The target is the phage-associated protein of strawberry lethal yellows phytoplasma.

Target sequence: MQPNKIDILDVATYLVKHQNKDDFTRMKIQKLVFLTYCKYLLKYNIPMFENDFEAWEEGPISLPLNLEQIKYPTKFDKTITFSQKYDENKFTKEHIQIMNSILKKHGSKPLRQLYDFIHKENGPYQISYKKKDVSQNSILDSIIKQCYLSKKHLI

Starting binder: MSESEEERKERYRELIIKYLFGEPYEVIGPDNPRVVAIDEALKKHSAEELELMAEFYKQEYEMYRARR

Here is the predicted structure of the unmutated complex.
């Protein structure tokens, strides 16, 4: 009986459904789900969902989420909606508290501001990106903790 | 004289992959598991859809290059 197993698509769908503006583009969603994952990991010291984030040119990217996103026609500045099955009853209270915290703190920020925060020197994205080769650009939980633990109030 | 429909689709898929990874397709290599997964997903789109998507991803790519 584990009714609370969630994946990155569940989180992305929740964030899109609760956005303040119609501006959760592909890249904004990717950045917000990354920050959500980081905040949950830092607070509870367990993964919110399977960590498949990698340091791509454009930022932290989950390939499973990216594959879902490329199924849909997109406009540069518009929200990408998902047609996946969605059930808010899958979320624990802790999941919802973290997702709502991210929406409150970061959801109204323009993409440029999220980019600058995530791409900072010595952040987990930049450390993983500098180690980049095609086979080894994962953004590990250990790196996230190493970089963000002393800064978790900023996430 | 003009490109076939399948050649057009392949070219747009390669452009999209270039824009997503920031590297020419030849550098990434066709056997990269990420490339295989993305290319398979892109094959489900028409040439017209792929053209629109390539333009969208080009704009994102150029925006990130301008910030570097």
């Amino acid at each position: 009986m584990q009714p609370n197993k969630i994946d990155i698509l569940d989180v992305a769908t929740y964030l899109v459904k609760h956005q303040n503006k119609d501006d959760f583009t592909r890249m904004k969603i990717q950045k917000l789900v990354f920050l959500t994952y980081c905040k949950y990991l830092l607070k509870y010291n367990i993964p919110m969902f399977e960590n498949d984030f990698e340091a791509w040119e454009e930022g932290p990217i989950s390939l499973p989420l990216n594959l879902e996103q490329i199924k849909y026609p997109t406009k540069f500045d518009k929200t990408i909606t998902f047609s996946q099955k969605y059930d808010e009853n899958k979320f624990t209270k802790e999941h919802i508290q973290i997702m709502n915290s991210i929406l409150k703190k970061h959801g109204s920020k323009p993409l440029r501001q999220l980019y600058d925060f995530i791409h900072k020197e010595n952040g987990p994205y930049q450390i993983s990106y500098k180690k980049k080769d095609v086979s080894q650009n994962s953004i590990l939980d250990s790196i996230i903790k190493q970089c963000y633990l002393s800064k978790k109030h900023l996430i | 004289m003009s490109e076939s429909e399948e050649e057009r689709k392949e070219r747009y898929r390669e452009l999209i992959i270039k824009y997503l990874f920031g590297e020419p397709y030849e550098v990434i290599g066709p056997d990269n598991p990420r490339v295989v997964a993305i290319d398979e997903a892109l094959k489900k789109h028409s040439a017209e859809e792929l053209e629109l998507m390539a333009e969208f991803y080009k704009q994102e790519y150029e925006m990130y290059r301008a910030r570097r």

Every structure and effect described here is predicted, and none is measured.

## Mutant 1

Per the model, changing binder Leu20 to Met and Arg34 to Ser moves binding upward from the start. Met20 rests against target Arg26 and Asn66, which leucine only grazed. Ser34 trades a salt bridge to target Glu54 for a hydrogen bond. Either substitution could explain the gain, and both enter the working design.

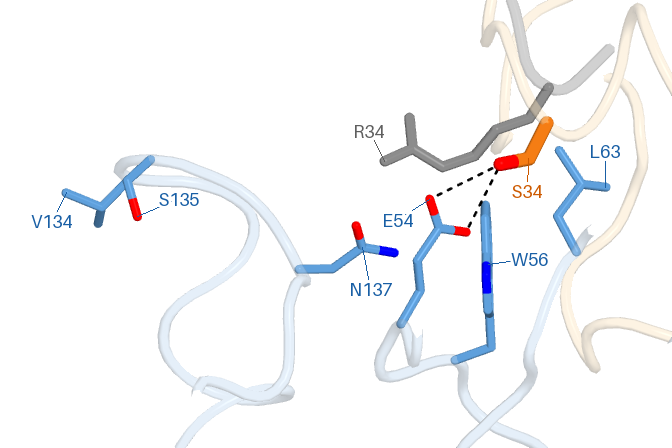
Arg34 (gray) to Ser (orange), with target residues including Glu54, Trp56 and Leu63 in blue. These views use one predicted model apiece and draw its polar contacts as dashes; only those that persist from model to model count as bonds in the text.

## Mutant 2

If Tyr57 to Lys and Glu60 to Lys go ahead, the working design is expected to remain by far the better binder. The mutant cannot be placed reliably on the target. Tyr57 lay against target Arg26 and Glu60 formed a salt bridge with it, so two lysines plausibly bring repulsion.

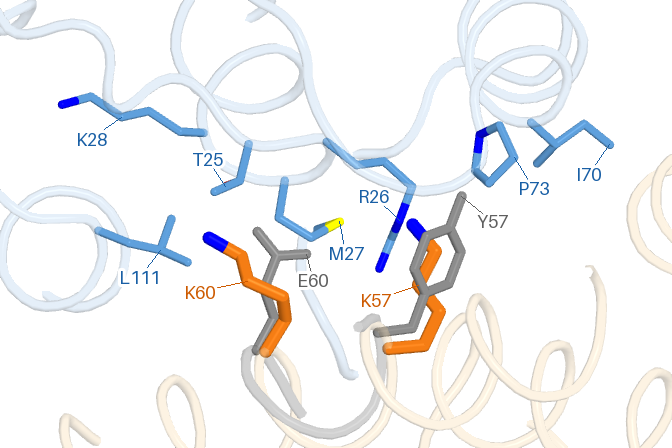
Glu60 to Lys and Tyr57 to Lys, overlaid on the earlier pose near target Thr25, Arg26 and Met27.

## Mutant 3

Tyr57 to Gln with Met63 to Leu should come out behind the working design. Gln57 keeps contact with target Arg26 and adds a hydrogen bond, while binder position 63 hardly engages either way. That bond may be a poor exchange for an aromatic ring.

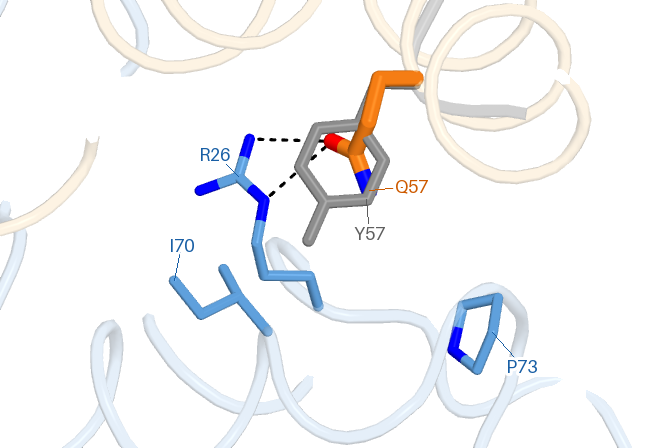
Tyr57 to Gln beside target Arg26, Ile70 and Pro73.

## Mutant 4

For Leu52 to Glu with Met63 to Leu, predicted binding is higher, and both are kept. Binder position 52 still lies against target Thr74, and position 63 still just brushes target Arg112, so their own contacts don't explain the gain. Elsewhere, binder Met20 and Ile38 pick up target Trp56.

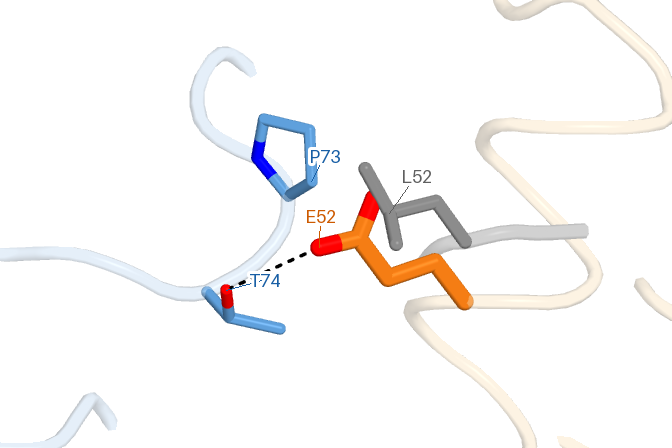
Leu52 to Glu beside target Pro73 and Thr74.

## Mutant 5

Modelled binding rises above the working design after Ser34 to Arg, Phe56 to Tyr and Arg67 to Phe. Arg34 restores the salt bridge to target Glu54 and reaches Val134 and Ser135. Tyr56 hydrogen-bonds to the backbone of target Arg26. Phe67 gives up a salt bridge to target Asp116, but removes a positive charge beside target Arg112 and settles against Leu111, Arg112 and Tyr115 on that helix. Each could help, and all three carry forward.

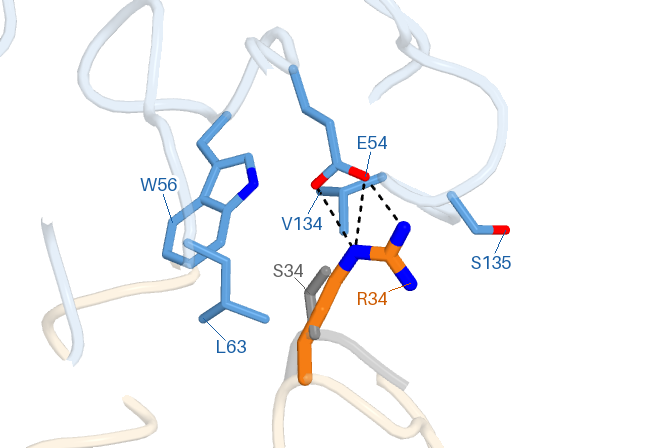
Ser34 to Arg among target Glu54, Leu63, Val134 and Ser135.

## Mutant 6

With Met20 to Arg, Met53 to Arg and Glu60 to Trp, the working design is predicted to stay far ahead. No dependable bound structure emerges. Both methionines touched target Ile70, a greasy surface that probably suits arginine poorly, and tryptophan cannot replace the salt bridge to target Arg26.

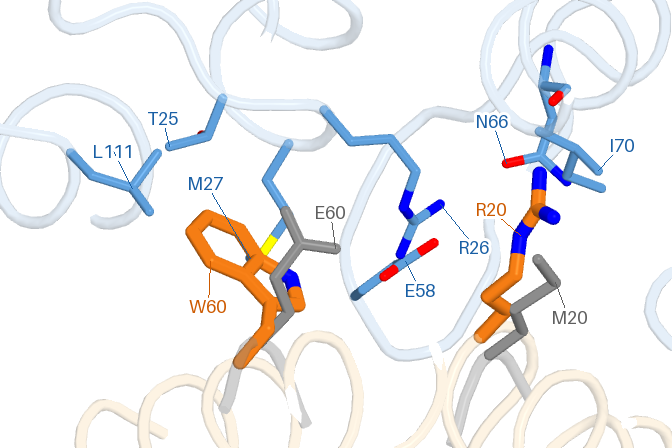
Glu60 to Trp and Met20 to Arg, overlaid on the earlier pose near target Arg26, Met27 and Ile70.

## Mutant 7

Glu60 to Ile with Arg68 to Leu should finish far behind the working design. Glu60 paired with target Arg26 and hydrogen-bonded to the backbone of target Met27, whereas Ile60 merely skims Met27. Binder position 68 is marginal in both, making the lost carboxylate the likelier cause.

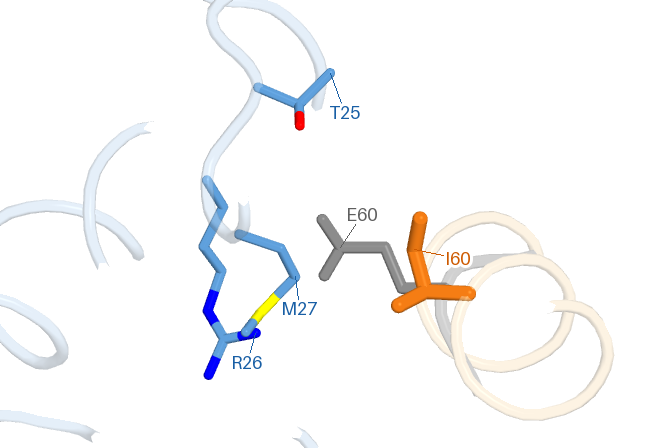
Glu60 to Ile beside target Thr25, Arg26 and Met27.

## Mutant 8

For Leu42 to Ile with His45 to Tyr, computed binding is lower. Ile42 nearly loses target Ile70. Tyr45, in a binder loop, keeps target Pro73 but drops histidine's hydrogen bond to the Ile70 backbone. Both changes seem to loosen the same patch.

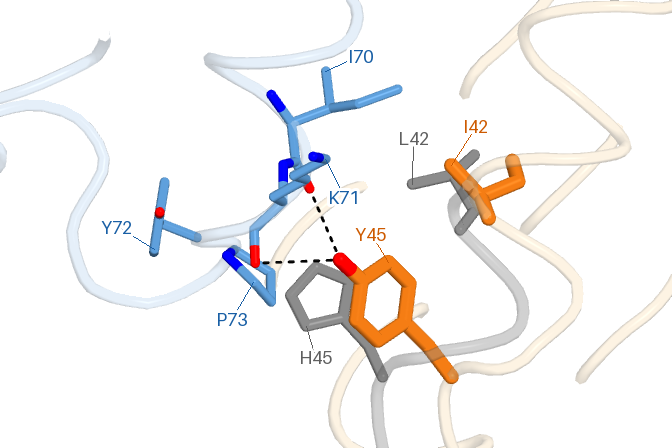
His45 to Tyr and Leu42 to Ile near target Ile70, Lys71 and Pro73.

## Mutant 9

Per the model, binding moves downward after Ala37 to Leu and Phe67 to Glu. Leu37 meets target Leu67 just as alanine did. Glu67 gains a salt bridge to target Arg112 but forfeits the ring's packing across Leu111, Arg112 and Tyr115, suggesting that covering this target patch matters more than pairing its charge.

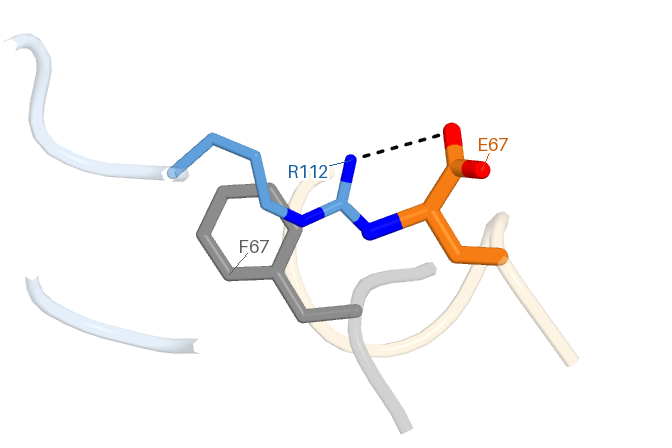
Phe67 to Glu beside target Arg112, with the old binder overlaid on the new pose.

## Mutant 10

If Arg34 to Thr and Phe67 to Leu go ahead, the working design is expected to be much the better binder. Thr34 touches target Trp56 and Leu63 but loses Glu54, Val134 and Ser135. Binder Leu67 no longer reaches target Leu111. Both smaller side chains may contribute.

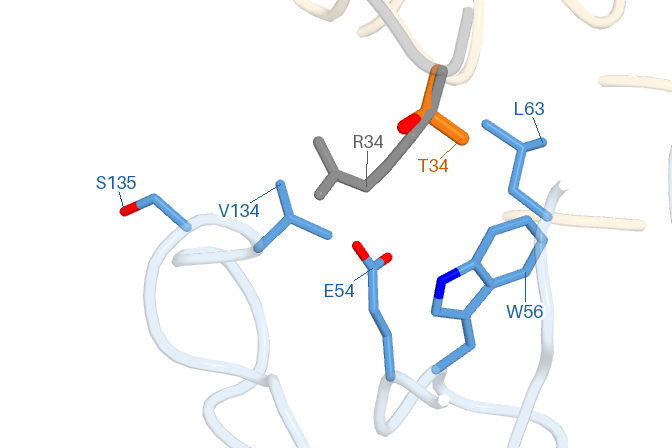
Arg34 to Thr near target Glu54, Trp56 and Leu63.

## Mutant 11

Met20 to Arg, Tyr57 to Trp and Arg65 to Tyr should together trail the working design by a wide margin. Arg20 leaves target Ile70 to hydrogen-bond with Asn66, and Tyr65 loses a salt bridge to target Glu57. Trp57 stays on target Arg26, but its bulk may disturb binder Tyr56, which slips off target Thr74 and Phe76.

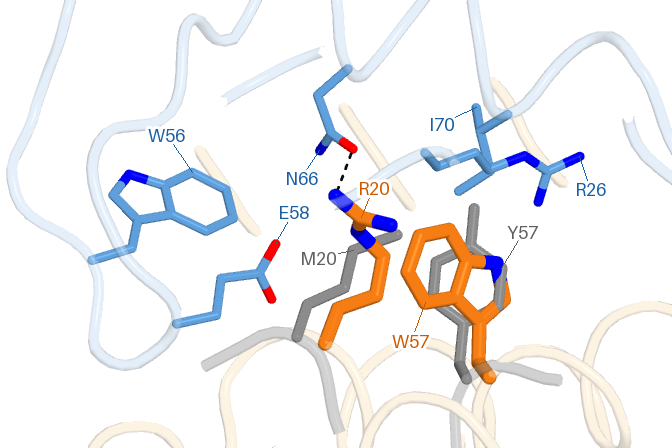
Met20 to Arg and Tyr57 to Trp near target Arg26, Asn66 and Ile70.

## Mutant 12

For Phe21 to Leu, Ala37 to Asp and His45 to Leu, predicted binding is much lower. Leu21 keeps target Trp56 but loses Val134. Asp37 puts a charge against target Leu63 and Leu67, and the Leu45 side chain cannot hydrogen-bond to the backbone of target Ile70. Any of these could be costly.

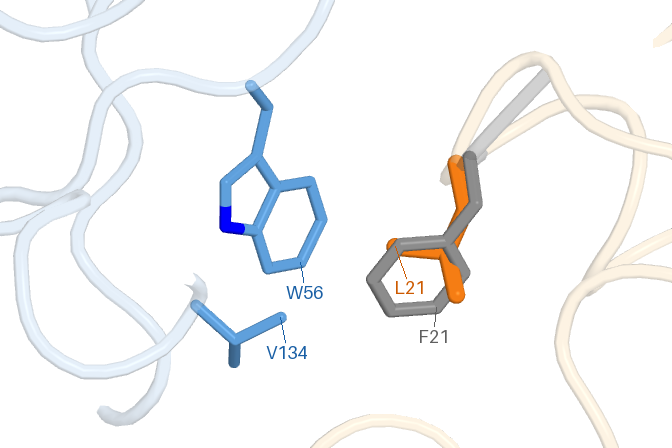
Phe21 to Leu beside target Trp56 and Val134.

## Mutant 13

Modelled binding falls after Arg34 to Tyr and Glu60 to Trp. Tyr34 hydrogen-bonds to target Glu54, and Trp60 lies against target Met27 and Leu111. These contacts apparently don't make up for the lost salt bridges to target Glu54 and Arg26.

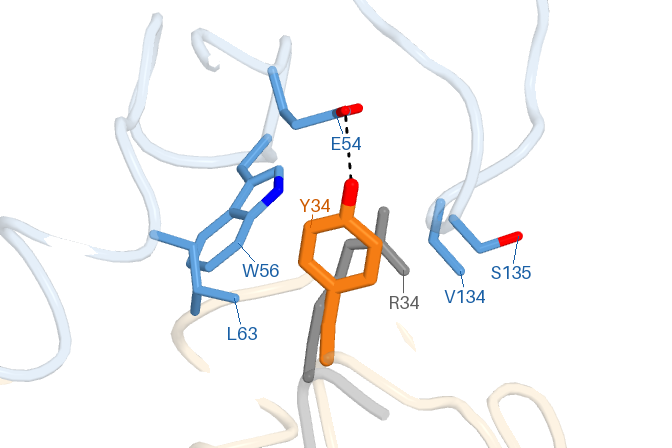
Arg34 to Tyr near target Glu54, Trp56 and Leu63.

## Mutant 14

With Arg34 to Glu and His45 to Gln, the working design is predicted to remain the far stronger binder. Gln45 preserves the hydrogen bond to the backbone of target Ile70, though it loses Lys71 and Pro73. Glu34 turns attraction to target Glu54 into repulsion, probably the larger problem.

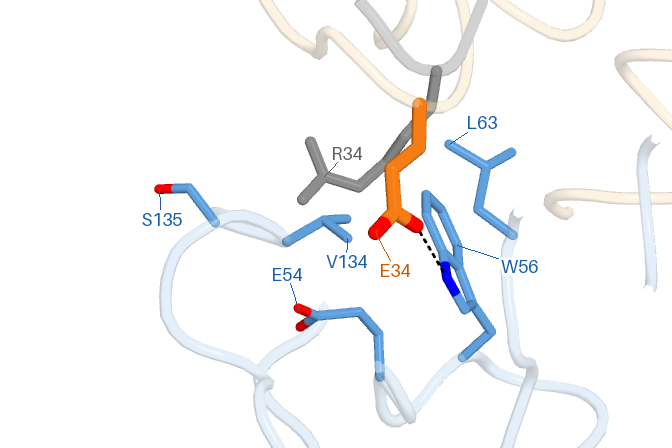
Arg34 to Glu near target Glu54, Trp56 and Leu63.

## Mutant 15

Ser4 to Glu with Ala66 to Ser should come out about level with the working design, which stays unchanged. Neither position holds a lasting contact with the target before or after, which fits the flat result.

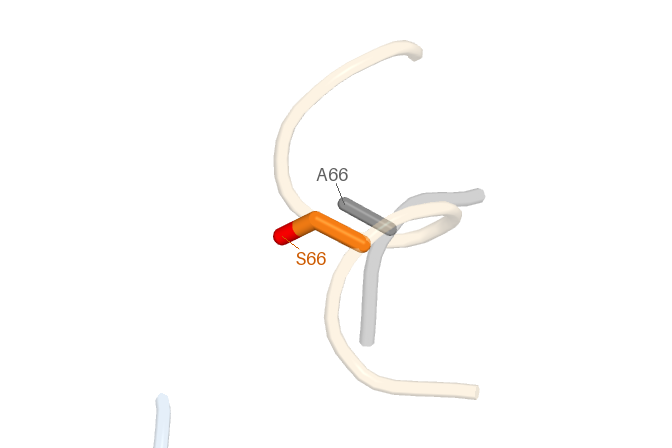
Ala66 to Ser, with no target residue close enough to draw.

## Mutant 16

For Glu60 to Asp with Arg65 to Tyr, computed binding is lower. The shorter Asp60 keeps the salt bridge to target Arg26 but loses the hydrogen bond to the Met27 backbone. Tyr65 again gives up the pairing with target Glu57. Either loss could matter.

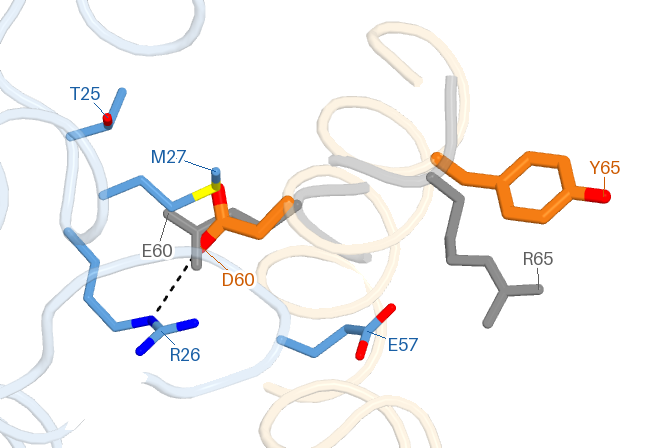
Glu60 to Asp and Arg65 to Tyr near target Arg26, Met27 and Glu57.

## Mutant 17

Per the model, binding hardly moves after Glu23 to Trp and Glu60 to Asp, and neither is kept. Asp60 still pairs with target Arg26. Binder position 23, previously unengaged, now touches target Lys132 and hydrogen-bonds through its backbone to target Glu57. Aspartate may be tolerated, or Trp23 may offset its cost.

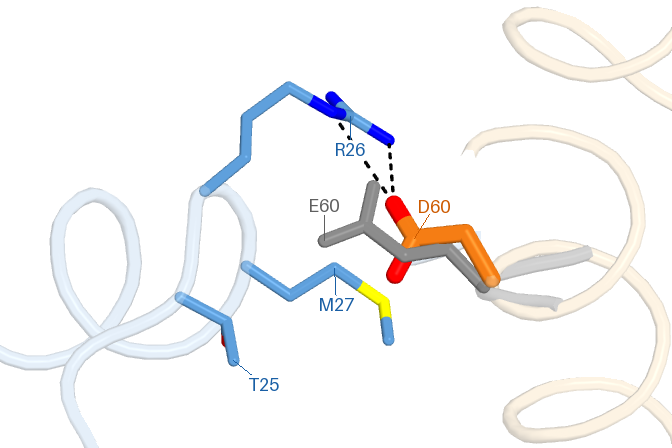
Glu60 to Asp beside target Thr25, Arg26 and Met27.

## Mutant 18

If Glu23 to Tyr and Arg65 to Asn go ahead, the working design is expected to be roughly matched, so it stands. Neither new residue engages the target steadily. The salt bridge from Arg65 to target Glu57 thus looks dispensable, and its loss alone is unlikely to explain the Tyr65 mutants.

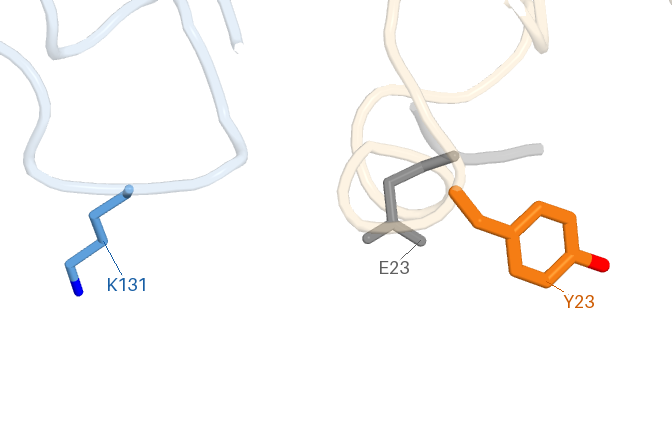
Glu23 to Tyr near target Lys131.

## What this target wants

The best design overall is mutant 5, predicted to bind far better than the start. It carries Leu20 to Met, Leu52 to Glu, Phe56 to Tyr, Met63 to Leu and Arg67 to Phe, with Arg34 back in place.

Final binder: MSESEEERKERYRELIIKYMFGEPYEVIGPDNPRVVAIDEALKKHSAEELEEMAEYYKQEYELYRAFR

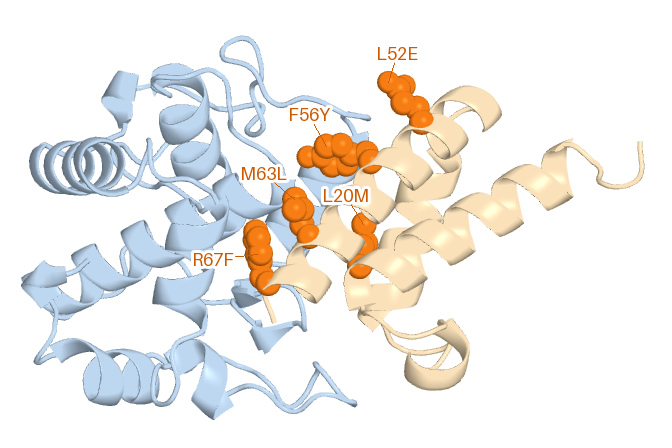
The final complex, with the target pale blue, the binder pale orange and side chains that differ from the start as orange spheres.

Since substitutions always come in groups here, individual preferences are inferred. The predictions favor two charged anchors on the binder: Arg34 facing target Glu54, and an acid at position 60 facing target Arg26, where glutamate also reaches the target backbone.

Around these, they favor nonpolar Met20, Leu42 and Met53 on target Ile70, with binder His45 bonding to its backbone. Aromatic rings suit the remaining patches: Phe21 on target Trp56 and Val134, Tyr56 and Tyr57 around target Arg26, and Phe67 across target Leu111, Arg112 and Tyr115.

The predictions disfavor reversing or removing either anchor's charge in this design, placing charges at binder positions 20, 37 or 53, and trading those rings for smaller or charged side chains.